# Fitting an antibody to a charged face of MtaB

How does an antibody grip a surface crowded with lysines and arginines? Their tips are charged and flexible, their stems are greasy, and the polar backbone between them is comfortable in water. A binder has to offer these groups something in return for the water it displaces.

Our target is the MTTase N-terminal domain of threonylcarbamoyladenosine tRNA methylthiotransferase MtaB from Aquifex aeolicus, and the binder is an antibody Fv. All structures and binding effects described here come from computation, not experiment.

Target: MKVAFETLGCRMNQFDTDLLKNKFIQKGYEVVSFEDMADVYVINTCTVTVGGDRSSRQAIYQAKRRNPKAIVVATGCYAQVNPQELAKLKEVDLVVGNTHKSELLKILEEYLE

Starting Fv: VH: QVQLVQSGAEVKKPGASVKVSCKASGYDFLTYPLHWVRQAPGQGLEWMGYITPKNGKTEYNQKFKDRVTMTRDTSTSTVYMELSSLRSEDTAVYYCARETTGDEEEDYWGQGTLVTVSS VL: DVVMTQSPLSLPVTLGQPASISCRSSQSLERRNAVVQLHWFQQRPGQSPRRLIYKVEYRDSGVPDRFSGSGSGTDFTLKISRVEAEDVGVYYCSQDTYSPITFGGGTKVEIK

Predicted complex (target, then binder):
Amino acid sequence: MKVAFETLGCRMNQFDTDLLKNKFIQKGYEVVSFEDMADVYVINTCTVTVGGDRSSRQAIYQAKRRNPKAIVVATGCYAQVNPQELAKLKEVDLVVGNTHKSELLKILEEYLE
Amino acid sequence: QVQLVQSGAEVKKPGASVKVSCKASGYDFLTYPLHWVRQAPGQGLEWMGYITPKNGKTEYNQKFKDRVTMTRDTSTSTVYMELSSLRSEDTAVYYCARETTGDEEEDYWGQGTLVTVSS
Amino acid sequence: DVVMTQSPLSLPVTLGQPASISCRSSQSLERRNAVVQLHWFQQRPGQSPRRLIYKVEYRDSGVPDRFSGSGSGTDFTLKISRVEAEDVGVYYCSQDTYSPITFGGGTKVEIK
Repeated sequence: MKVAFETLGCRMNQFDTDLLKNKFIQKGYEVVSFEDMADVYVINTCTVTVGGDRSSRQAIYQAKRRNPKAIVVATGCYAQVNPQELAKLKEVDLVVGNTHKSELLKILEEYLE
Repeated sequence: QVQLVQSGAEVKKPGASVKVSCKASGYDFLTYPLHWVRQAPGQGLEWMGYITPKNGKTEYNQKFKDRVTMTRDTSTSTVYMELSSLRSEDTAVYYCARETTGDEEEDYWGQGTLVTVSS
Repeated sequence: DVVMTQSPLSLPVTLGQPASISCRSSQSLERRNAVVQLHWFQQRPGQSPRRLIYKVEYRDSGVPDRFSGSGSGTDFTLKISRVEAEDVGVYYCSQDTYSPITFGGGTKVEIK
């Protein structure tokens, strides 16, 4: 399976994304560019500014446009603070806040079953 | 304005095939999957499957998988649903439907195509 | 396949009064951290279906605020706070949490 990551906001989100990438690689996923067709898109979201909200929603929208069958996972501070705002987006399948981010791969694998 | 315009009503005999068309306009045809849903007279809705116009990939309800074929023609922005080995139970109105996306869009359905299977 | 069971099958309602439609799934539609893909459709007489509510509780664009959805697990409800004449038709729930997509049998709302 192919997985793509998009990280929005600060350096802290990028560290989290890098940790997730390693877990996915160890489980046998191929990490591809966010601009590529993937089976799973993991979007590490941000709410620090109004522009961050819009960028997070646009990334989510673009992921489903690249592959309508893909699973879109929203995580990060937007997912933690406003999970219902992300759940409302028609393109979002999974919402994983920061308190559960270490289990994101496990949650995704259970969803695939 | 998004529109899904379907082909006209058809009358078929048992054992024949039918091919229903759904022509899309008013949006980027390649971006959105199109579903087929049927409704027997006086009955509820039954999902048949979908097609992704960008690459022609399909997923069918297992109930129909050996009898249904969905295709598209990107040059005419048209999706087709073909159902073979027709039975009287296949008498229904067949709808094509596009999923909504974004916060502001409604779902879009074709007007429906009545297929009558009778001896 | 997930079986969706609606009640009542027929719902005569007085204009201006509330209506409530129940939808029950044969298995929980809740999966860990997953958005519940439970939707409600309206089909007016002689028309194509139209989605009203998506993901349990969110109204589609242009849907009046007298329509609301709620529920969890296996039990979901569509409510119309004050029924209007234009609300006559058949209402269907559907689930897309599991493949294949399945619909409830419908609830016919009519003015008595």

H: and L: mark the antibody's heavy and light chains, each numbered sequentially, and residues without a prefix belong to the target. Each design modifies the incumbent, the best design so far, and is compared with it.

## 1. H:T31W, H:E59D and L:K55L

These replacements are predicted to weaken binding greatly, leaving no reliable pose. In the starting design, H:T31 in CDR-H1 rests against R65, and H:E59 has no steady partner. L:K55 in CDR-L2 lies against K90 and hydrogen-bonds to the backbone of A87, L89 and V92. Leucine cannot donate those bonds, a plausible cause, though the other changes may contribute.

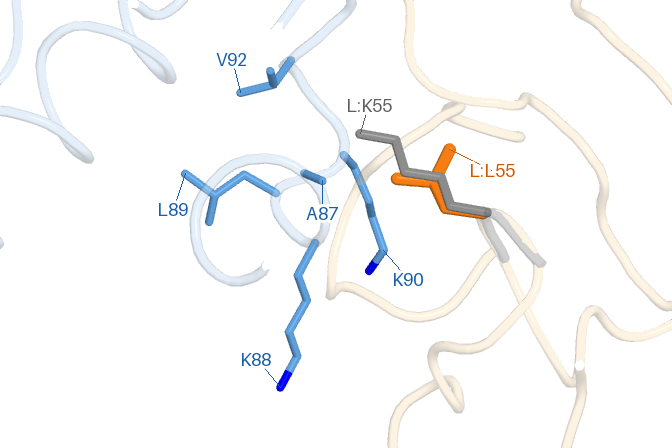
L:K55L overlaid on the earlier pose near A87, L89, K90 and V92, with the old side chain gray, the new one orange and target residues blue. Here and below, any dashes link polar atoms that lie close in one sampled model; a bond that most other predictions lack is treated as absent in the text.

## 2. H:E59K and L:Y54H

This design is expected to be a much weaker binder, and its placement is uncertain. The framework residue L:Y54 normally hydrogen-bonds to the K88 backbone while leaning on K90. Histidine is shorter and may not manage both. The charge reversal in CDR-H2 could also be unwelcome near so basic a surface.

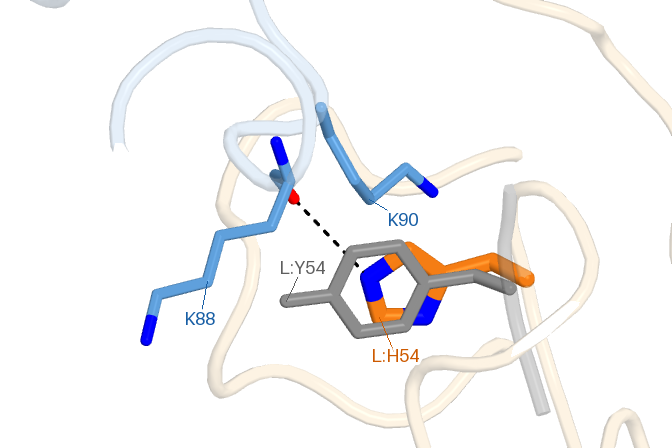
L:Y54H beside K88 and K90.

## 3. H:T100Y and L:Y54R

Together, these are predicted to weaken binding sharply. No dependable complex emerges. Both original residues touch K90, so the pair remodels its surroundings, adding bulk in CDR-H3 and trading an aromatic ring for a positive charge that may repel the lysine.

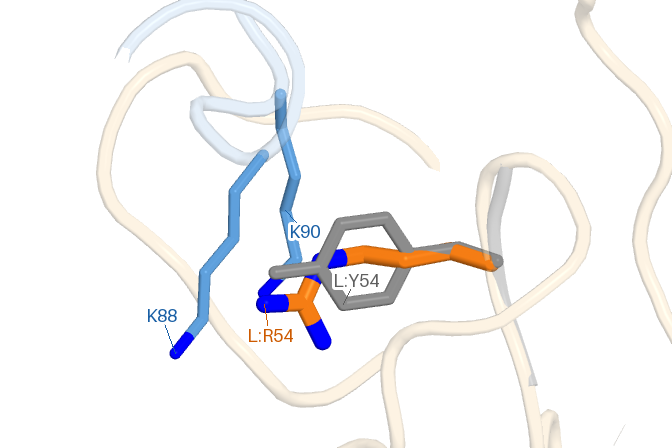
L:Y54R superimposed on the earlier pose, with K88 and K90.

## 4. H:T31I, H:G102I and L:A34P

A far weaker binder is expected, with no clear docking position. The backbone of H:G102 hydrogen-bonds to K90 and E91 in the incumbent, while L:A34 in CDR-L1 sits against Y111. Branched isoleucine and rigid proline could distort these closely fitted loops. H:I31 also changes the contact with R65, so the blame cannot be divided.

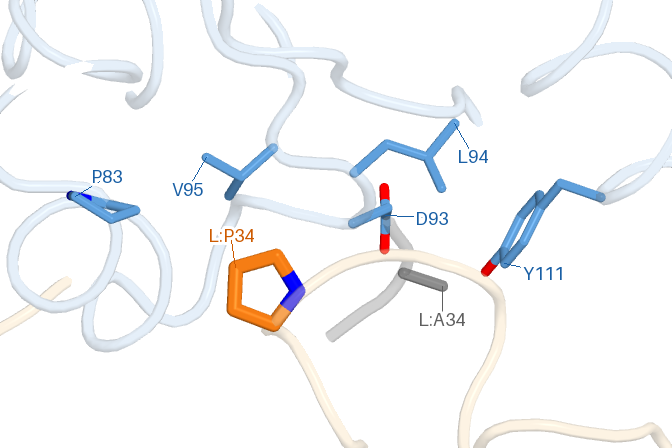
L:A34P placed on the earlier pose near D93, L94, V95 and Y111.

## 5. L:R31K and L:Y58F

This pair is predicted to strengthen binding. L:K31 keeps the arginine's packing and backbone hydrogen bond at Y111 but gives up its bond to the E110 backbone. In CDR-L2, L:F58 still lies on K88 and now also meets A87. Dropping the hydroxyl may let the ring settle against nonpolar carbon, although neither replacement is tested alone. Both enter the incumbent.

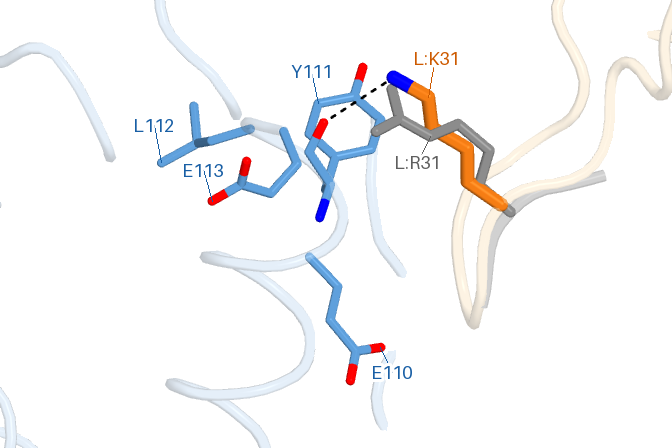
L:R31K alongside E110, Y111, L112 and E113.

## 6. H:Y50R, H:E104W and L:K55F

The result is expected to be a much weaker binder, without a trustworthy pose. H:Y50 in CDR-H2 had rested on K69, where arginine would bring like charges together. H:E104 only grazed K90, but tryptophan removes an acid from that basic neighborhood. Phenylalanine cannot reproduce the hydrogen bonds of L:K55.

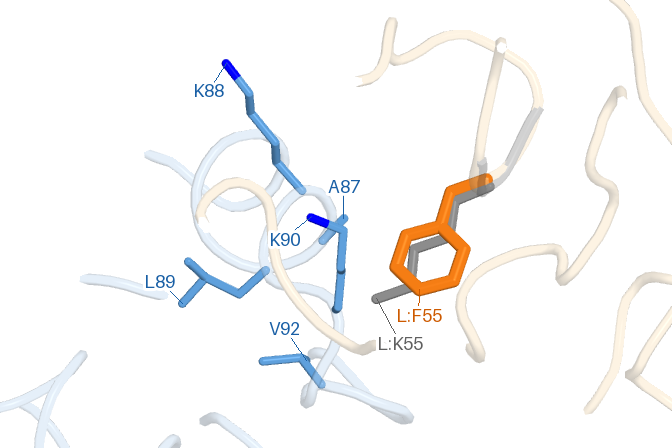
L:K55F overlaid on the earlier pose beside the A87–K90 stretch and V92.

## 7. L:Y54L and L:F58M

Changing both rings is predicted to weaken binding severely, and the complex becomes ill-defined. Leucine lacks the hydroxyl that L:Y54 offers the K88 backbone, and methionine replaces the flat face against A87 and K88 with a flexible chain. Hydrophobicity alone appears insufficient for this patch.

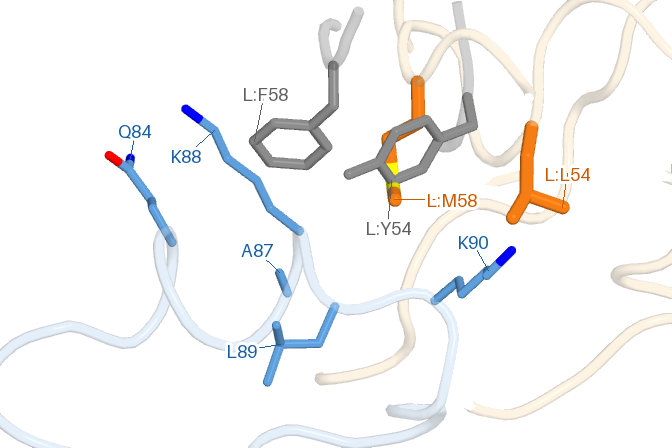
L:F58M and L:Y54L near Q84, A87, K88 and K90.

## 8. L:A34V and L:F58G

Here too a far weaker binder is expected, with no settled orientation. Glycine removes the ring that covers A87 and K88, while valine adds a branch where alanine meets Y111. Lost packing, crowding or both could be responsible.

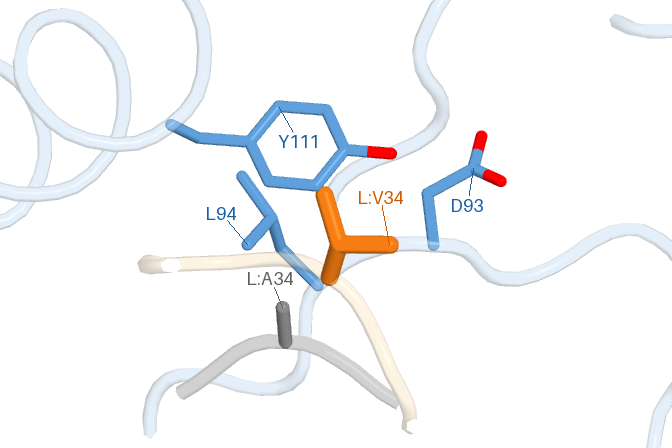
L:A34V mapped onto the earlier pose, with D93, L94 and Y111.

## 9. H:G102S and L:N33G

This design is expected to be a stronger binder. H:S102 retains glycine's main-chain bond to E91, and its hydroxyl adds hydrogen bonds to E91 and the K90 backbone. It also touches Y61 and L89. Nearby, H:D103 meets Y61 and H:T100 loses its packing on K90.

L:G33 gives up asparagine's side-chain bond to V95 and its packing on V96 and I107, but the backbone pairing with V95 survives. The serine's new contacts suggest it supplies the gain, though glycine might also relieve strain. Both replacements carry forward.

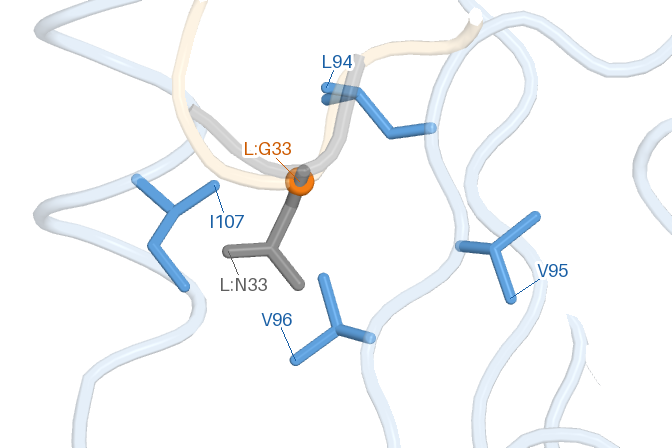
L:N33G next to L94, V95, V96 and I107.

## 10. H:Y32F and L:K55Y

These replacements are predicted to weaken binding greatly, and no convincing pose remains. H:Y32 in CDR-H1 only brushes R65, which makes L:K55 the likelier culprit. Tyrosine can donate a hydrogen bond, but its neutral hydroxyl is probably a poor substitute for an ammonium group among backbone carbonyls.

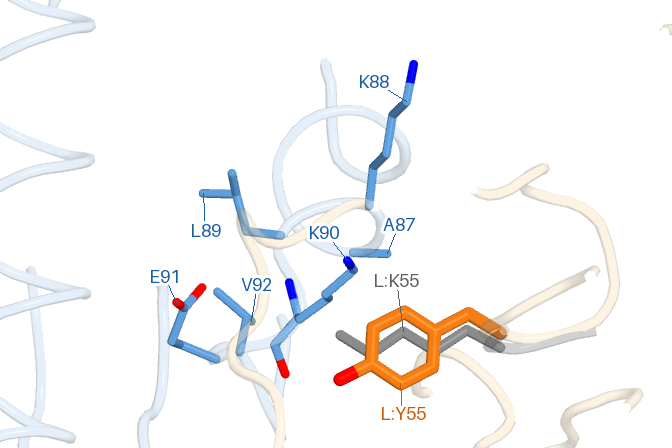
L:K55Y superimposed on the earlier pose along A87–V92.

## 11. H:Y50W and L:K55M

Expect a much weaker binder, again with an unresolved position. Methionine approximates lysine's shape without its charged tip, which suggests that filling the space beside A87, L89 and V92 is not enough. The larger H:W50 ring could also disturb the contact with K69.

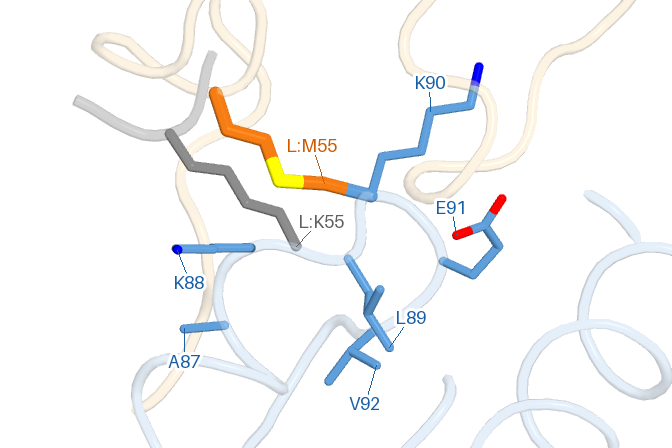
L:K55M beside target residues A87–V92.

## 12. H:T31D, H:T52V and H:T101R

The trio is predicted to strengthen binding. H:D31 turns simple packing on R65 into a salt bridge, and H:D28 now pairs with that arginine too. H:V52 in CDR-H2 settles on P68, which threonine only skimmed. H:R101 loses its predecessor's main-chain bond to K90 but lies along K64 and E91.

Elsewhere, H:P33 reaches K69 and H:K54 bonds to the R65 backbone, while H:D103 leaves Y61. Better matching of charge and nonpolar surface is a reasonable explanation, with the credit shared. This becomes the incumbent.

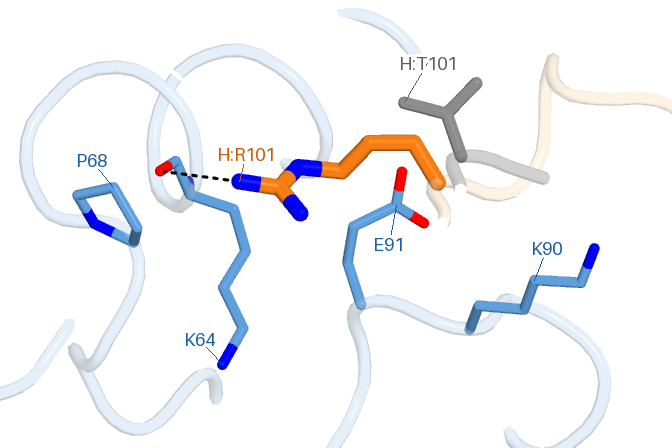
H:T101R with K64, P68, K90 and E91.

## 13. H:T100Q and L:A34R

This combination is predicted to weaken binding. H:Q100 packs more fully on K90, and L:R34 extends to L94 while keeping contact with Y111 and bonding to its backbone. However, L:K31 loses both its bond and its packing at Y111. The arginine seems to displace a useful neighbor.

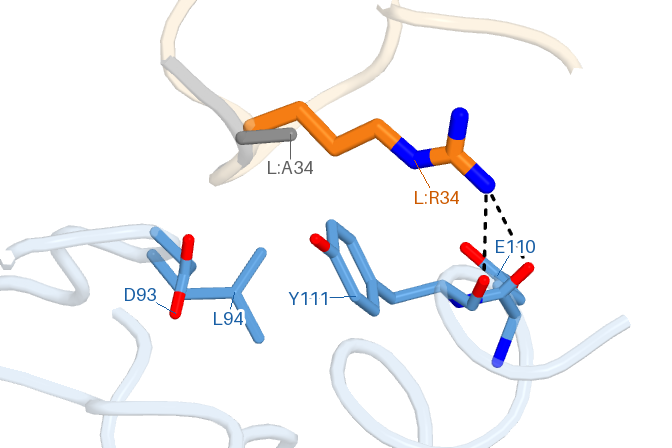
L:A34R near D93, L94, E110 and Y111.

## 14. H:R101D and L:A34W

A weaker binder is expected from this pair. L:W34 spreads beyond Y111 to I71, D93, L94, I107 and L108. H:D101 exchanges packing on K64 and E91 for contact with Y61, a main-chain bond to K90 and a salt bridge to R65. H:Y32 also meets R65, and H:D103 pairs with R57.

Against those gains, H:D28 and H:D31 lose their bridges to R65, and H:P33 leaves K69. The new acid may compete with CDR-H1, or the tryptophan may shift the whole fit.

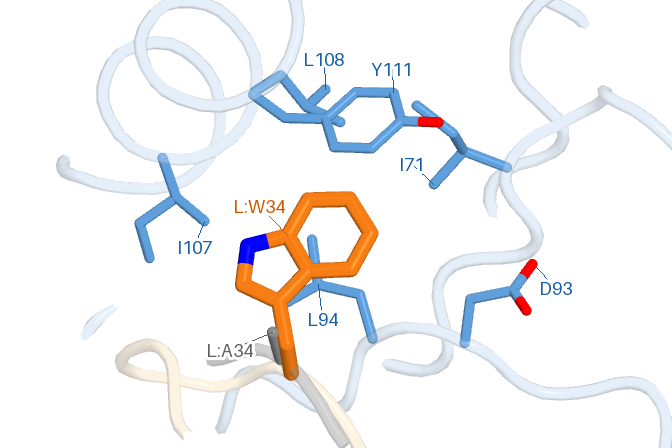
L:A34W among I71, D93, L94, I107, L108 and Y111.

## 15. H:Y32L and H:Y50M

These changes are predicted to weaken binding. Neither residue at H:32 has a steady target contact, but H:M50 only grazes K69, where tyrosine packed. H:E59 gains a salt bridge to K69 while H:E99 loses one. H:P33 also slips off K69, and H:R101 off K64. The rings may help organize this patch.

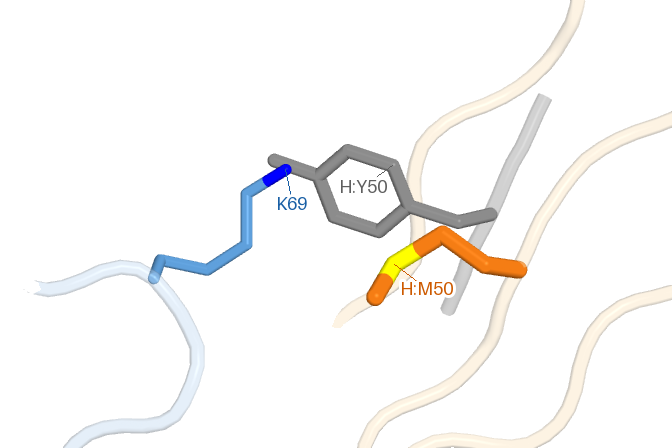
H:Y50M beside K69.

## What this target wants

Design 12 is the best overall and is expected to be a far stronger binder than the start, with a confidently modelled interface. It carries H:T31D, H:T52V, H:T101R, H:G102S, L:R31K, L:N33G and L:Y58F.

Final Fv: VH: QVQLVQSGAEVKKPGASVKVSCKASGYDFLDYPLHWVRQAPGQGLEWMGYIVPKNGKTEYNQKFKDRVTMTRDTSTSTVYMELSSLRSEDTAVYYCARETRSDEEEDYWGQGTLVTVSS VL: DVVMTQSPLSLPVTLGQPASISCRSSQSLEKRGAVVQLHWFQQRPGQSPRRLIYKVEFRDSGVPDRFSGSGSGTDFTLKISRVEAEDVGVYYCSQDTYSPITFGGGTKVEIK

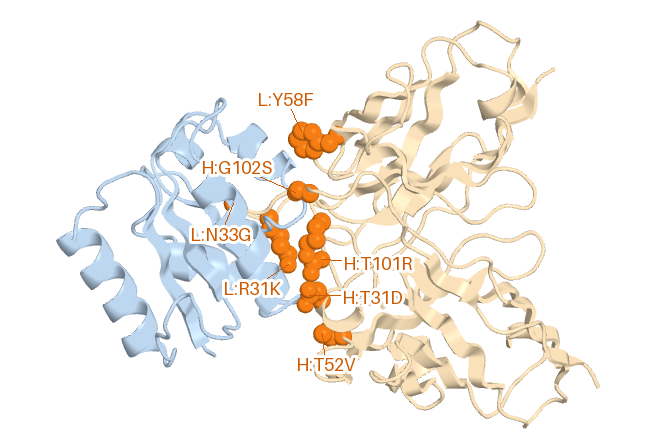
The final complex, with the target pale blue, the binder pale orange and side chains that differ from the start as orange spheres.

The predictions favor satisfying the target's exposed backbone. That means lysine at L:55 for A87, L89 and V92, tyrosine at L:54 for K88, a small hydroxyl at H:102 for K90 and E91, and lysine at L:31 for Y111. L:G33 and L:V35 pair with V95 and D93 through their own backbones.

They also favor acids facing basic residues: H:D28 and H:D31 at R65, H:E99 at K69, and L:D60 at K90. Conversely, L:R32 meets the acidic E103 and E110. Packing comes from rings at H:50 and L:58, valine at H:52 against P68, and the long H:R101 along K64 and E91.

Since every design changes several positions, the cautions rest on recurring patterns. The predictions argue against removing the charge at L:55, replacing L:Y54, giving up the rings at H:50 and L:58, or enlarging L:A34, where extra contacts come alongside losses elsewhere.